Biochemist: The target is a repressor of arsenical resistance from Lactobacillales, or possibly one domain of it, and the binder is a nanobody.

Target sequence: MKTVELFEPAMCCATGVCGPSVNPELLMITGAFEAMSKVDGVQATRYNLSNNPDTFSQRADILAAMADDTETNLPITVVDGEIVKQGTYPTLEELGHYTGLVFVPADENKGCCGGSGCC

Starting nanobody: DVQLVESGGGLVQPGGSLRLSCAASGFTDGPRHMGWFRQAPGKEREFIGTINNSASLIVYAVSEKGRFTISRDNSKNTLYLQMNSLRPEDTAVYYCARLKTYSQEMADAYWGQGTLVTVSS

Modelled complex:
């Protein structure tokens, strides 16, 4: 069982994808965590300061890693209880390394890039 | 009413290829995350890979990269698994699954009946 926890800054909604201007990195992270949640042996969870403040306050390691600078020190990625990255979101390659998976996005899936036939 | 039907399994020699299909019917809420899994005799079910509803992201177990390819054709409500360079250890019953949106356990997935793949000389 691998656990992947992502601690994120305050957001207007749980995914951060909630306005007319969509951050492509957050869109990719949302898709990756949805995919990981469907994999046997991987437990992937996202927390943010707006929706999950109690989760942050209960984690001494996260509080210490944030220090008083949430703009610089978040997001924080935790794998099996150990902080493995902070300050930036993990890439799909990094998530694959943490979990023993290979993520193949649409850009590398040429059959889906120019149309909706396979989607 | 709802069904997932796998096909394409059979006996194949090592180094060979097979293409498995999973036809979905009776589902009324459009395409969902779907996945391929396998179970060899006496072993636990093993994850192969998943594909999201729009096919914008495919995820594989790292051990299967380069040999197996997942795709889907939403116009036919069909999921595919192309398996190349098959080895005897790939012998298993292969299952497709329709995954629930907020599943915390794979037990909540809807499973097909499975199709047997035997890799033997």

Where is the site?

Structural biologist: It spans a target helix ending at Lys38, the loop after it, and a strand from Leu101 to Pro105. The nanobody's CDR2 and adjoining framework pair with that strand, while CDR1 and CDR3 face the helix end. Numbering is sequential along each chain, with no antibody scheme. All structures and effects on binding here are computed rather than measured, and may be mistaken.

Biochemist: What do His33→Asp in CDR1 and Ile58→Val in CDR2 do?

Structural biologist: Together they are predicted to be helpful, and both enter the baseline, the best design so far. His33 only rests against target Lys38, whereas negatively charged Asp33 forms a salt bridge with it. Binder position 58 keeps its backbone hydrogen bond to target Val104. The charge pairing is the likelier cause, though this round doesn't separate the replacements.

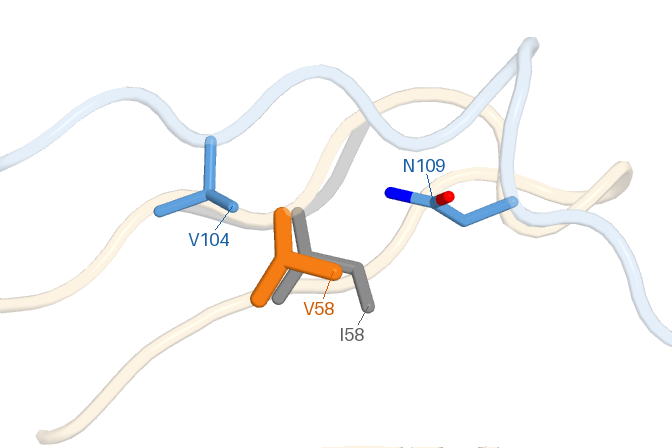
Ile58→Val near target Val104 and Asn109, with the old side chain gray, the new one orange and target residues blue. Dashes in these pictures mark polar contacts in a single prediction; only those that persist from model to model count as bonds in the text.

Biochemist: And Ser56→Thr in CDR2?

Structural biologist: Predicted affinity is about the same, so Ser56 stays. Either residue bonds to target Ala106 backbone to backbone, an interaction that an extra methyl group need not disturb.

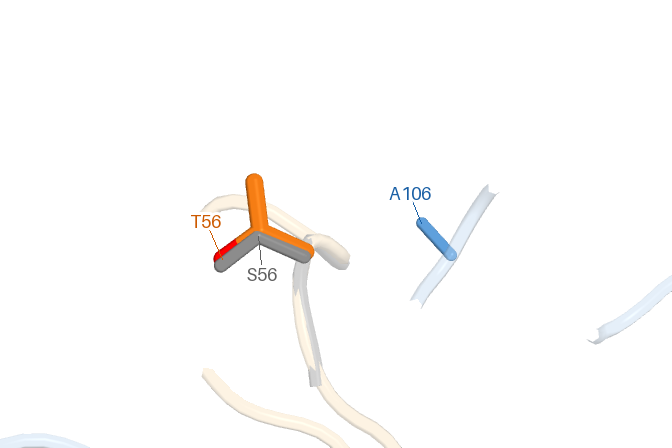
Ser56→Thr beside target Ala106, with the old binder laid onto the new pose.

Biochemist: What about Leu57→Phe with Val59→Trp, both in CDR2?

Structural biologist: That pair is expected to reduce affinity sharply, and is dropped. In the baseline, Leu57 lies against target Phe103, and Val59 against target Leu101 and Phe103. The variant cannot be placed reliably, so its contacts are unknown. Two large rings may crowd the paired strands.

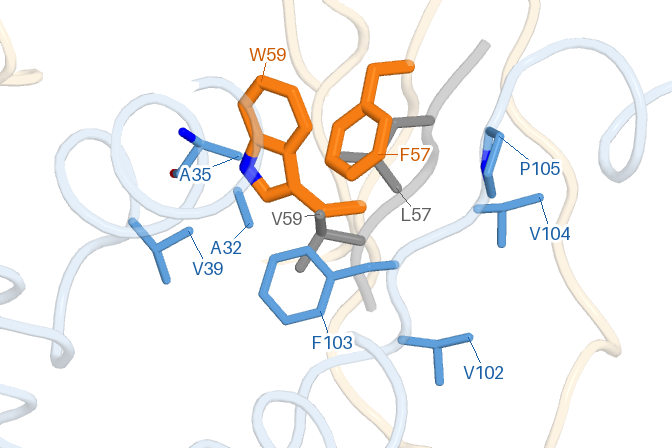
Leu57→Phe and Val59→Trp, with target residues including Ala35, Val39 and Phe103.

Biochemist: Suppose Leu57→Phe comes with Thr101→Gln in CDR3?

Structural biologist: Predicted affinity is lower, and neither is kept. Phe57 reaches beyond target Phe103 to Gly31, Ala32, Leu92 and Val104. Binder Thr101 only grazes target Lys38, while Gln101 hydrogen-bonds to it through its own backbone, but binder Met106 loses its packing on that lysine. The added contacts bring no predicted benefit, and this round alone cannot assign the blame.

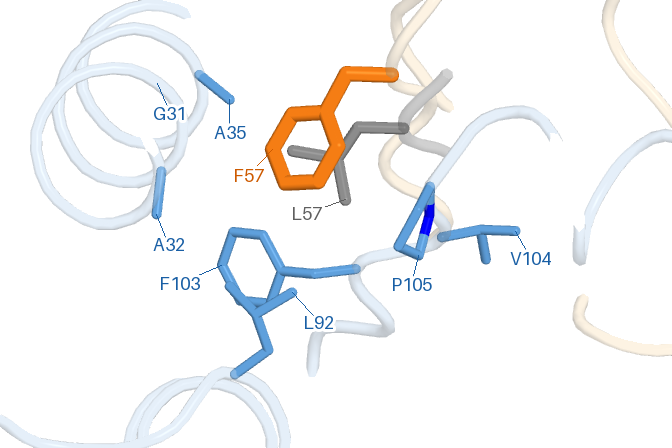
Leu57→Phe among target residues including Gly31, Ala32, Leu92 and Phe103.

Biochemist: How does Glu105→Lys in CDR3 fare?

Structural biologist: It is expected to enhance affinity, and joins the baseline. Glu105 has no persistent partner. Lys105 lies along target Ser37 and Lys38 and hydrogen-bonds to the backbone of target Ser37, Val39 and Val42. Carbonyl oxygens are often exposed where a helix ends, which would suit an ammonium group and disfavor a carboxylate. Nearby, binder Met106 trades packing on target Lys38 for a backbone hydrogen bond with it, and binder Ala107 settles against target Asp40.

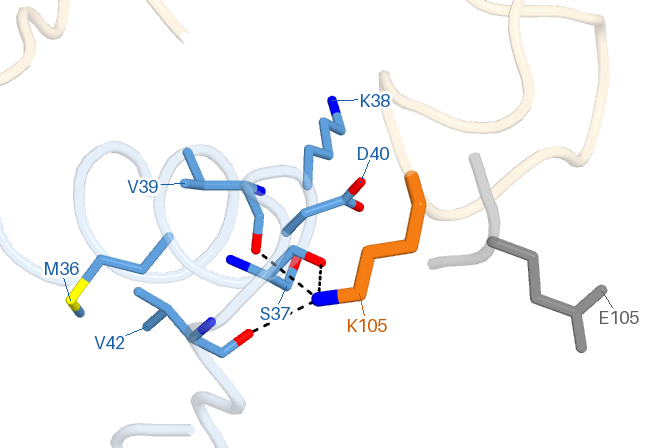
Glu105→Lys with target Met36 through Asp40 and Val42.

Biochemist: What happens with Val59→Tyr in CDR2 and Met106→Leu in CDR3?

Structural biologist: They are predicted to be very harmful, so the baseline stands. No dependable structure shows what becomes of Val59's packing on target Leu101 and Phe103, or Met106's bond to target Lys38. An aromatic residue at binder position 59 again accompanies a large loss, suggesting limited room, although the leucine could contribute.

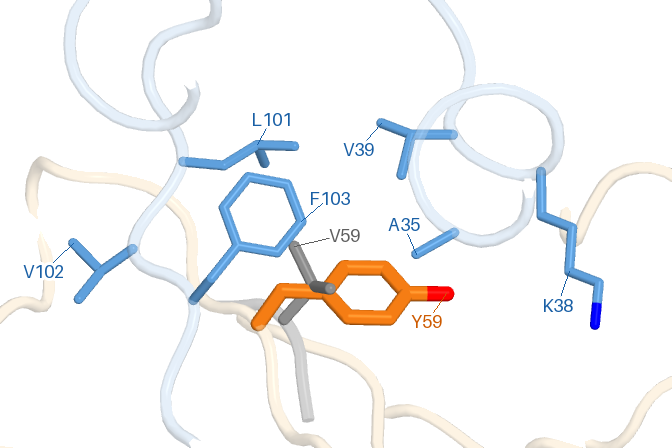
Val59→Tyr with target residues including Val39, Leu101 and Phe103.

Biochemist: And Ser56→Asp with Leu57→Asn in CDR2?

Structural biologist: Predicted affinity is far lower, and both are discarded. The baseline has Ser56 bonded to target Ala106 and Leu57 against target Phe103, but the variant's placement is uncertain. Asparagine is close to leucine in size, yet its polar amide is probably a poor partner for a phenyl ring. The new charge next door may cost something too.

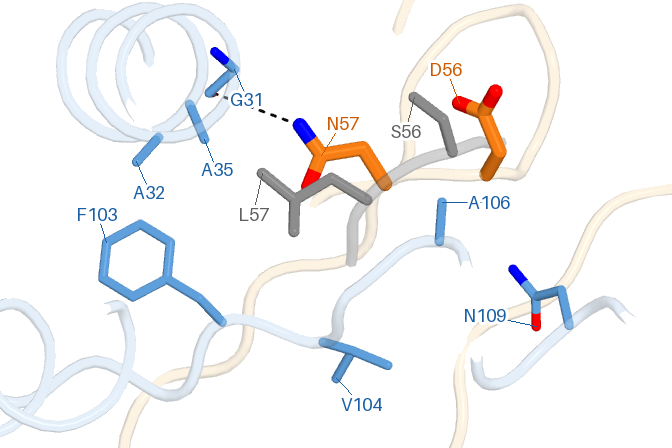
Ser56→Asp and Leu57→Asn, with target residues including Phe103, Val104 and Ala106.

Biochemist: What of Asp33→Asn in CDR1 with Val58→Ser in CDR2?

Structural biologist: This round is expected to reduce affinity, and isn't carried forward. Neutral Asn33 gives up the salt bridge and hardly reaches target Lys38. Ser58 retains the backbone bond to target Val104, while binder Val62 shifts from target Leu101 to Val102. Losing the charge pair is a plausible cause, but serine also favors a strand less than valine does.

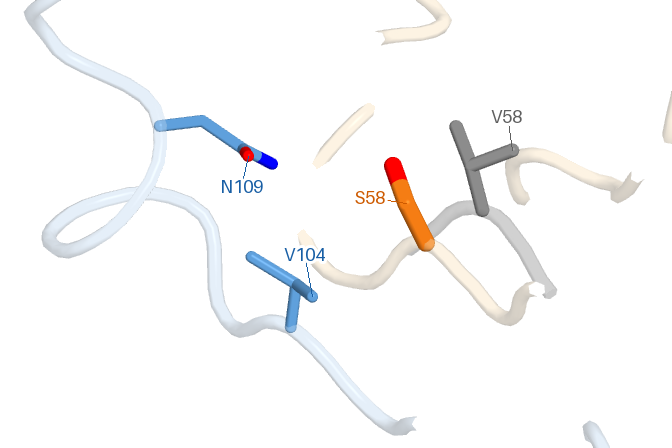
Val58→Ser near target Val104 and Asn109.

Biochemist: How about Leu57→Asn together with Met106→Asn?

Structural biologist: The combination is predicted to be severely harmful, and the baseline is unchanged. Leu57 normally meets target Phe103, and Met106 target Lys38; here there is no trustworthy arrangement to compare. Both variants carrying Asn57 fare very badly, which points to a need for a nonpolar side chain, though neither tests it alone.

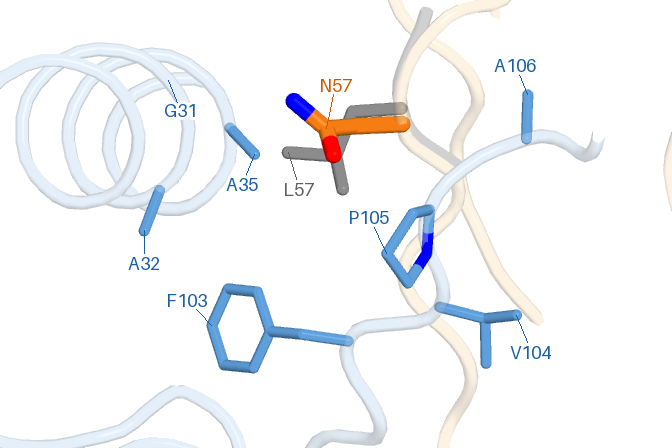
Leu57→Asn with target residues including Ala32, Phe103 and Pro105.

Biochemist: Within CDR3, what follows from Lys105→Glu and Met106→Tyr?

Structural biologist: Much lower predicted affinity, so neither stays. Glu105 loses the lysine's hydrogen bonds to the target backbone, and binder Ala107 leaves target Asp40. Tyr106 lies against target Lys38, Val39 and Asp40, bonding to the backbone of Lys38 and Asp40, but that apparently doesn't compensate. The result fits the earlier preference for lysine over glutamate, and the tyrosine may add a penalty of its own.

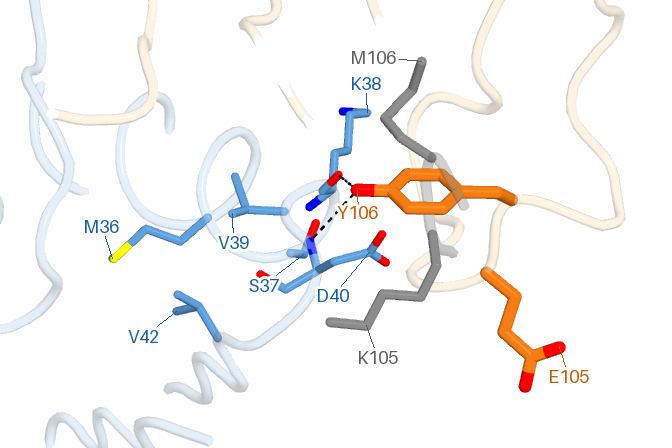
Lys105→Glu and Met106→Tyr with target Met36 through Asp40 and Val42.

Biochemist: What does Leu57→Phe do by itself?

Structural biologist: It is predicted to be harmful, so Leu57 remains. The ring keeps contact with target Phe103 and adds target Gly31, Ala32, Leu92 and Pro105, while binder Ala107 loses its packing on target Asp40. The contacts don't clearly explain the loss. Perhaps fitting a ring between helix and strand shifts the nanobody, since a CDR3 contact also disappears when Phe57 accompanies Gln101.

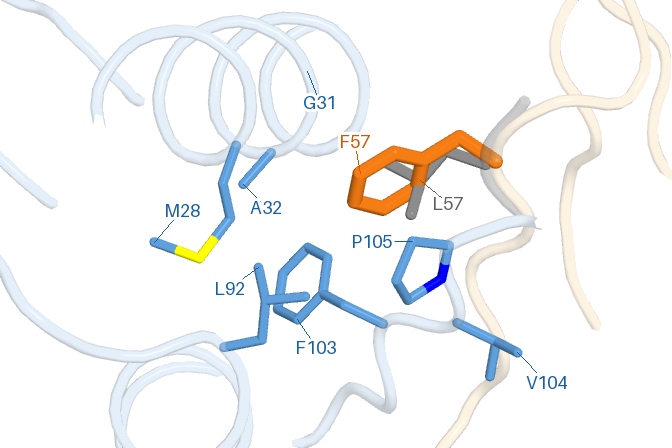
Leu57→Phe with target residues including Gly31, Leu92, Phe103 and Pro105.

Biochemist: And Ser56→Thr with Val58→Ala in CDR2?

Structural biologist: These are predicted to be harmless but offer no gain, so the baseline holds. The hydrogen bonds to target Ala106 and Val104 both survive. They belong to the main chain, which probably explains why binder position 58 can tolerate so small a side chain.

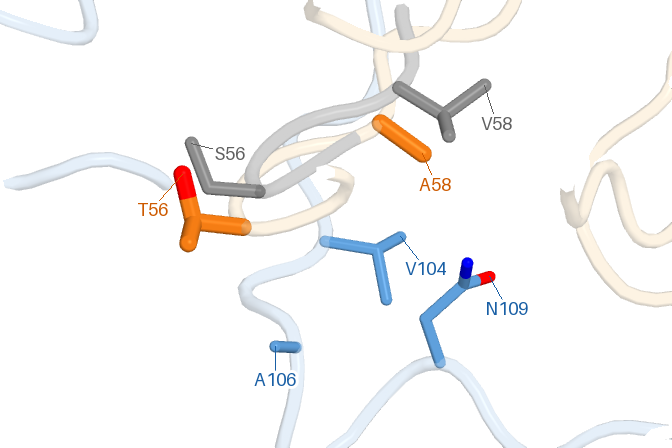
Ser56→Thr and Val58→Ala near target Val104, Ala106 and Asn109.

Biochemist: What about Val58→Thr with Lys105→Ser?

Structural biologist: They are expected to reduce affinity and are set aside. Thr58 preserves the backbone bond to target Val104. Ser105, however, merely brushes target Ser37, and the lysine's hydrogen bonds vanish. Binder Met106 reverts from bonding with target Lys38 to packing against it, and binder Ala107 loses target Asp40. Serine seems too short to span this loop, though the threonine's share is unknown.

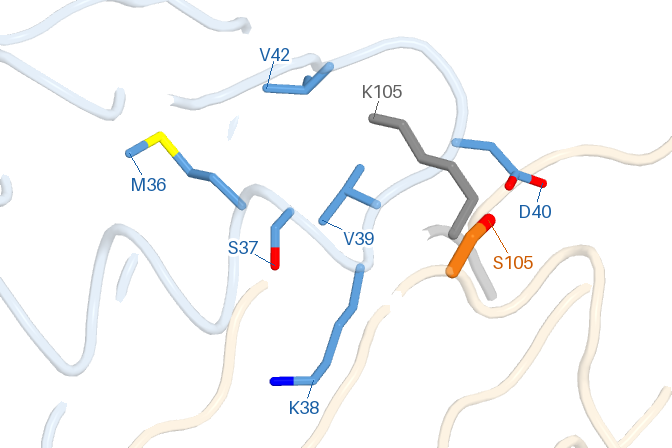
Lys105→Ser with target Met36 through Asp40 and Val42.

Biochemist: And if Lys105→Ser is paired with its CDR3 neighbor, Gln104→Tyr?

Structural biologist: Predicted affinity is again lower, and the baseline stays. Glutamine and tyrosine alike only skim target Ser37 and Lys38, so the ring supplies little. Ser105 loses the same hydrogen bonds as before, and binder Met106 loses its bond too. With different partners giving a similar result, removing the lysine is the likely common cause.

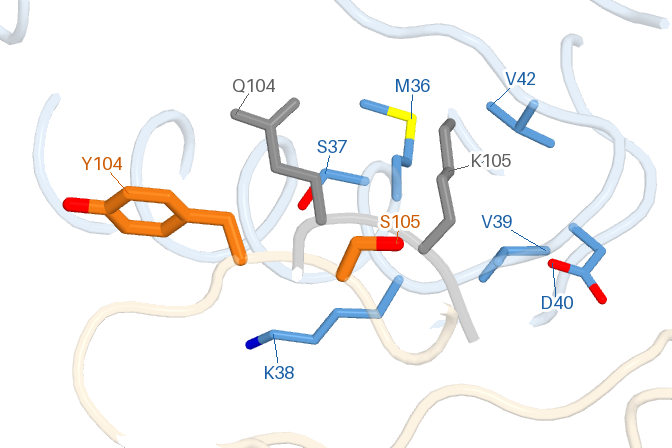
Gln104→Tyr and Lys105→Ser with target Met36 through Asp40 and Val42.

Biochemist: How do Val58→Phe in CDR2 and Tyr102→Pro in CDR3 fare?

Structural biologist: Predicted affinity is higher, and both enter the baseline. Phe58 keeps the backbone bond to target Val104 and adds packing against target Ala106 and Asn109. Binder Tyr102 has no lasting contact, whereas Pro102 accepts a hydrogen bond from target Lys38 through its backbone. Binder Ala107 also exchanges packing for a backbone hydrogen bond to target Asp40. The phenyl ring may bury more surface and proline may stiffen CDR3, but their contributions can't be separated.

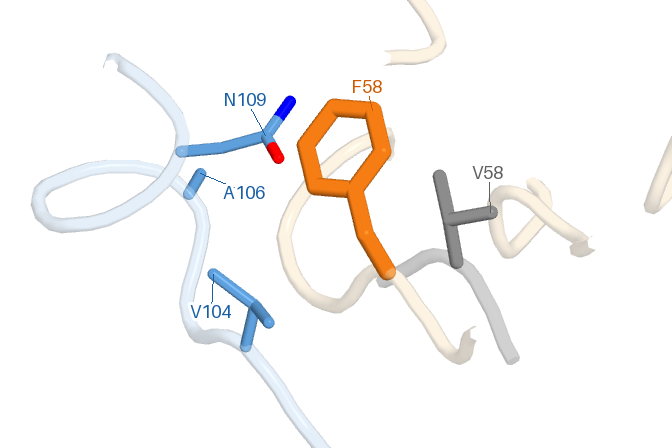
Val58→Phe near target Val104, Ala106 and Asn109.

Biochemist: What does Lys105→Arg do?

Structural biologist: It is expected to leave affinity about the same, so lysine is retained. Arginine bonds to the same target backbone at Ser37, Val39 and Val42, although packing on target Ser37 and Asp40 is lost, as is binder Ala107's bond to Asp40. Either long, positive hydrogen-bond donor appears to serve.

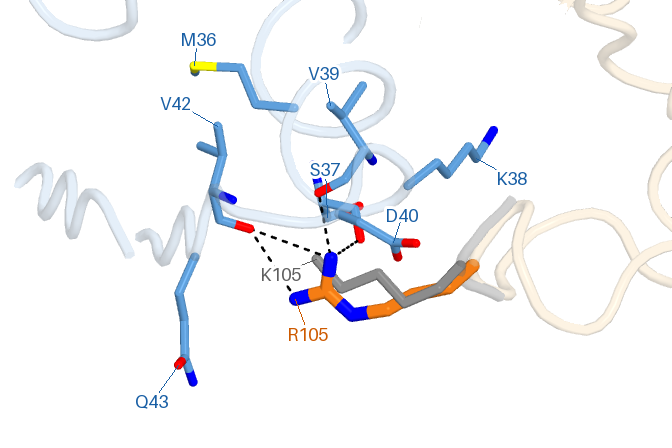
Lys105→Arg with target residues including Ser37, Lys38, Val39 and Val42.

Biochemist: Which design ranks highest overall?

Structural biologist: The one carrying His33→Asp, Ile58→Phe, Tyr102→Pro and Glu105→Lys relative to the start. Its predicted affinity is far higher than the starting nanobody's, and its interface is modelled with confidence.

Its sequence: DVQLVESGGGLVQPGGSLRLSCAASGFTDGPRDMGWFRQAPGKEREFIGTINNSASLFVYAVSEKGRFTISRDNSKNTLYLQMNSLRPEDTAVYYCARLKTPSQKMADAYWGQGTLVTVSS

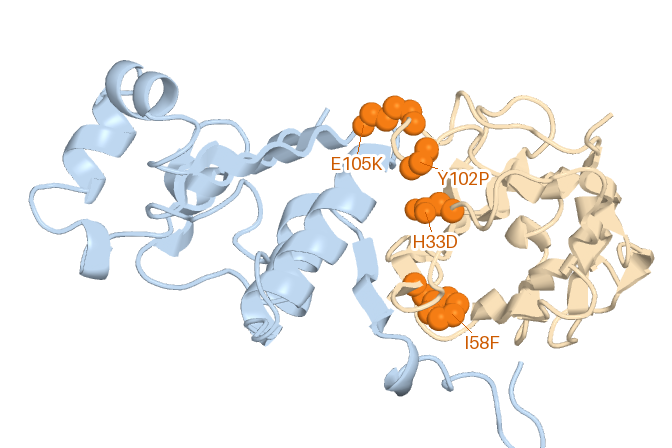
The whole final complex, with the target pale blue, the binder pale orange and side chains that differ from the start as orange spheres.

Biochemist: So what does this target want from a binder?

Structural biologist: The predictions favor two anchoring regions. One is backbone pairing of binder positions 56, 58, 60 and 62 with target Ala106, Val104, Val102 and Gly100, supported by modest aliphatic side chains, Leu57 and Val59, on the target's Leu101 and Phe103 patch. Binder position 58 is more permissive, and carries phenylalanine in the best design.

The other surrounds target Lys38. There the predictions favor lysine or arginine at binder position 105 to reach the target backbone. They also favor Asp33 for its salt bridge and Pro102 in CDR3, though the evidence for those two, like that for Phe58, comes from paired replacements.

On the binder, they argue against phenylalanine at 57 and glutamate at 105, and probably against asparagine at 57, large aromatics at 59 and serine at 105. A side chain that touches more of the target does not necessarily raise predicted affinity.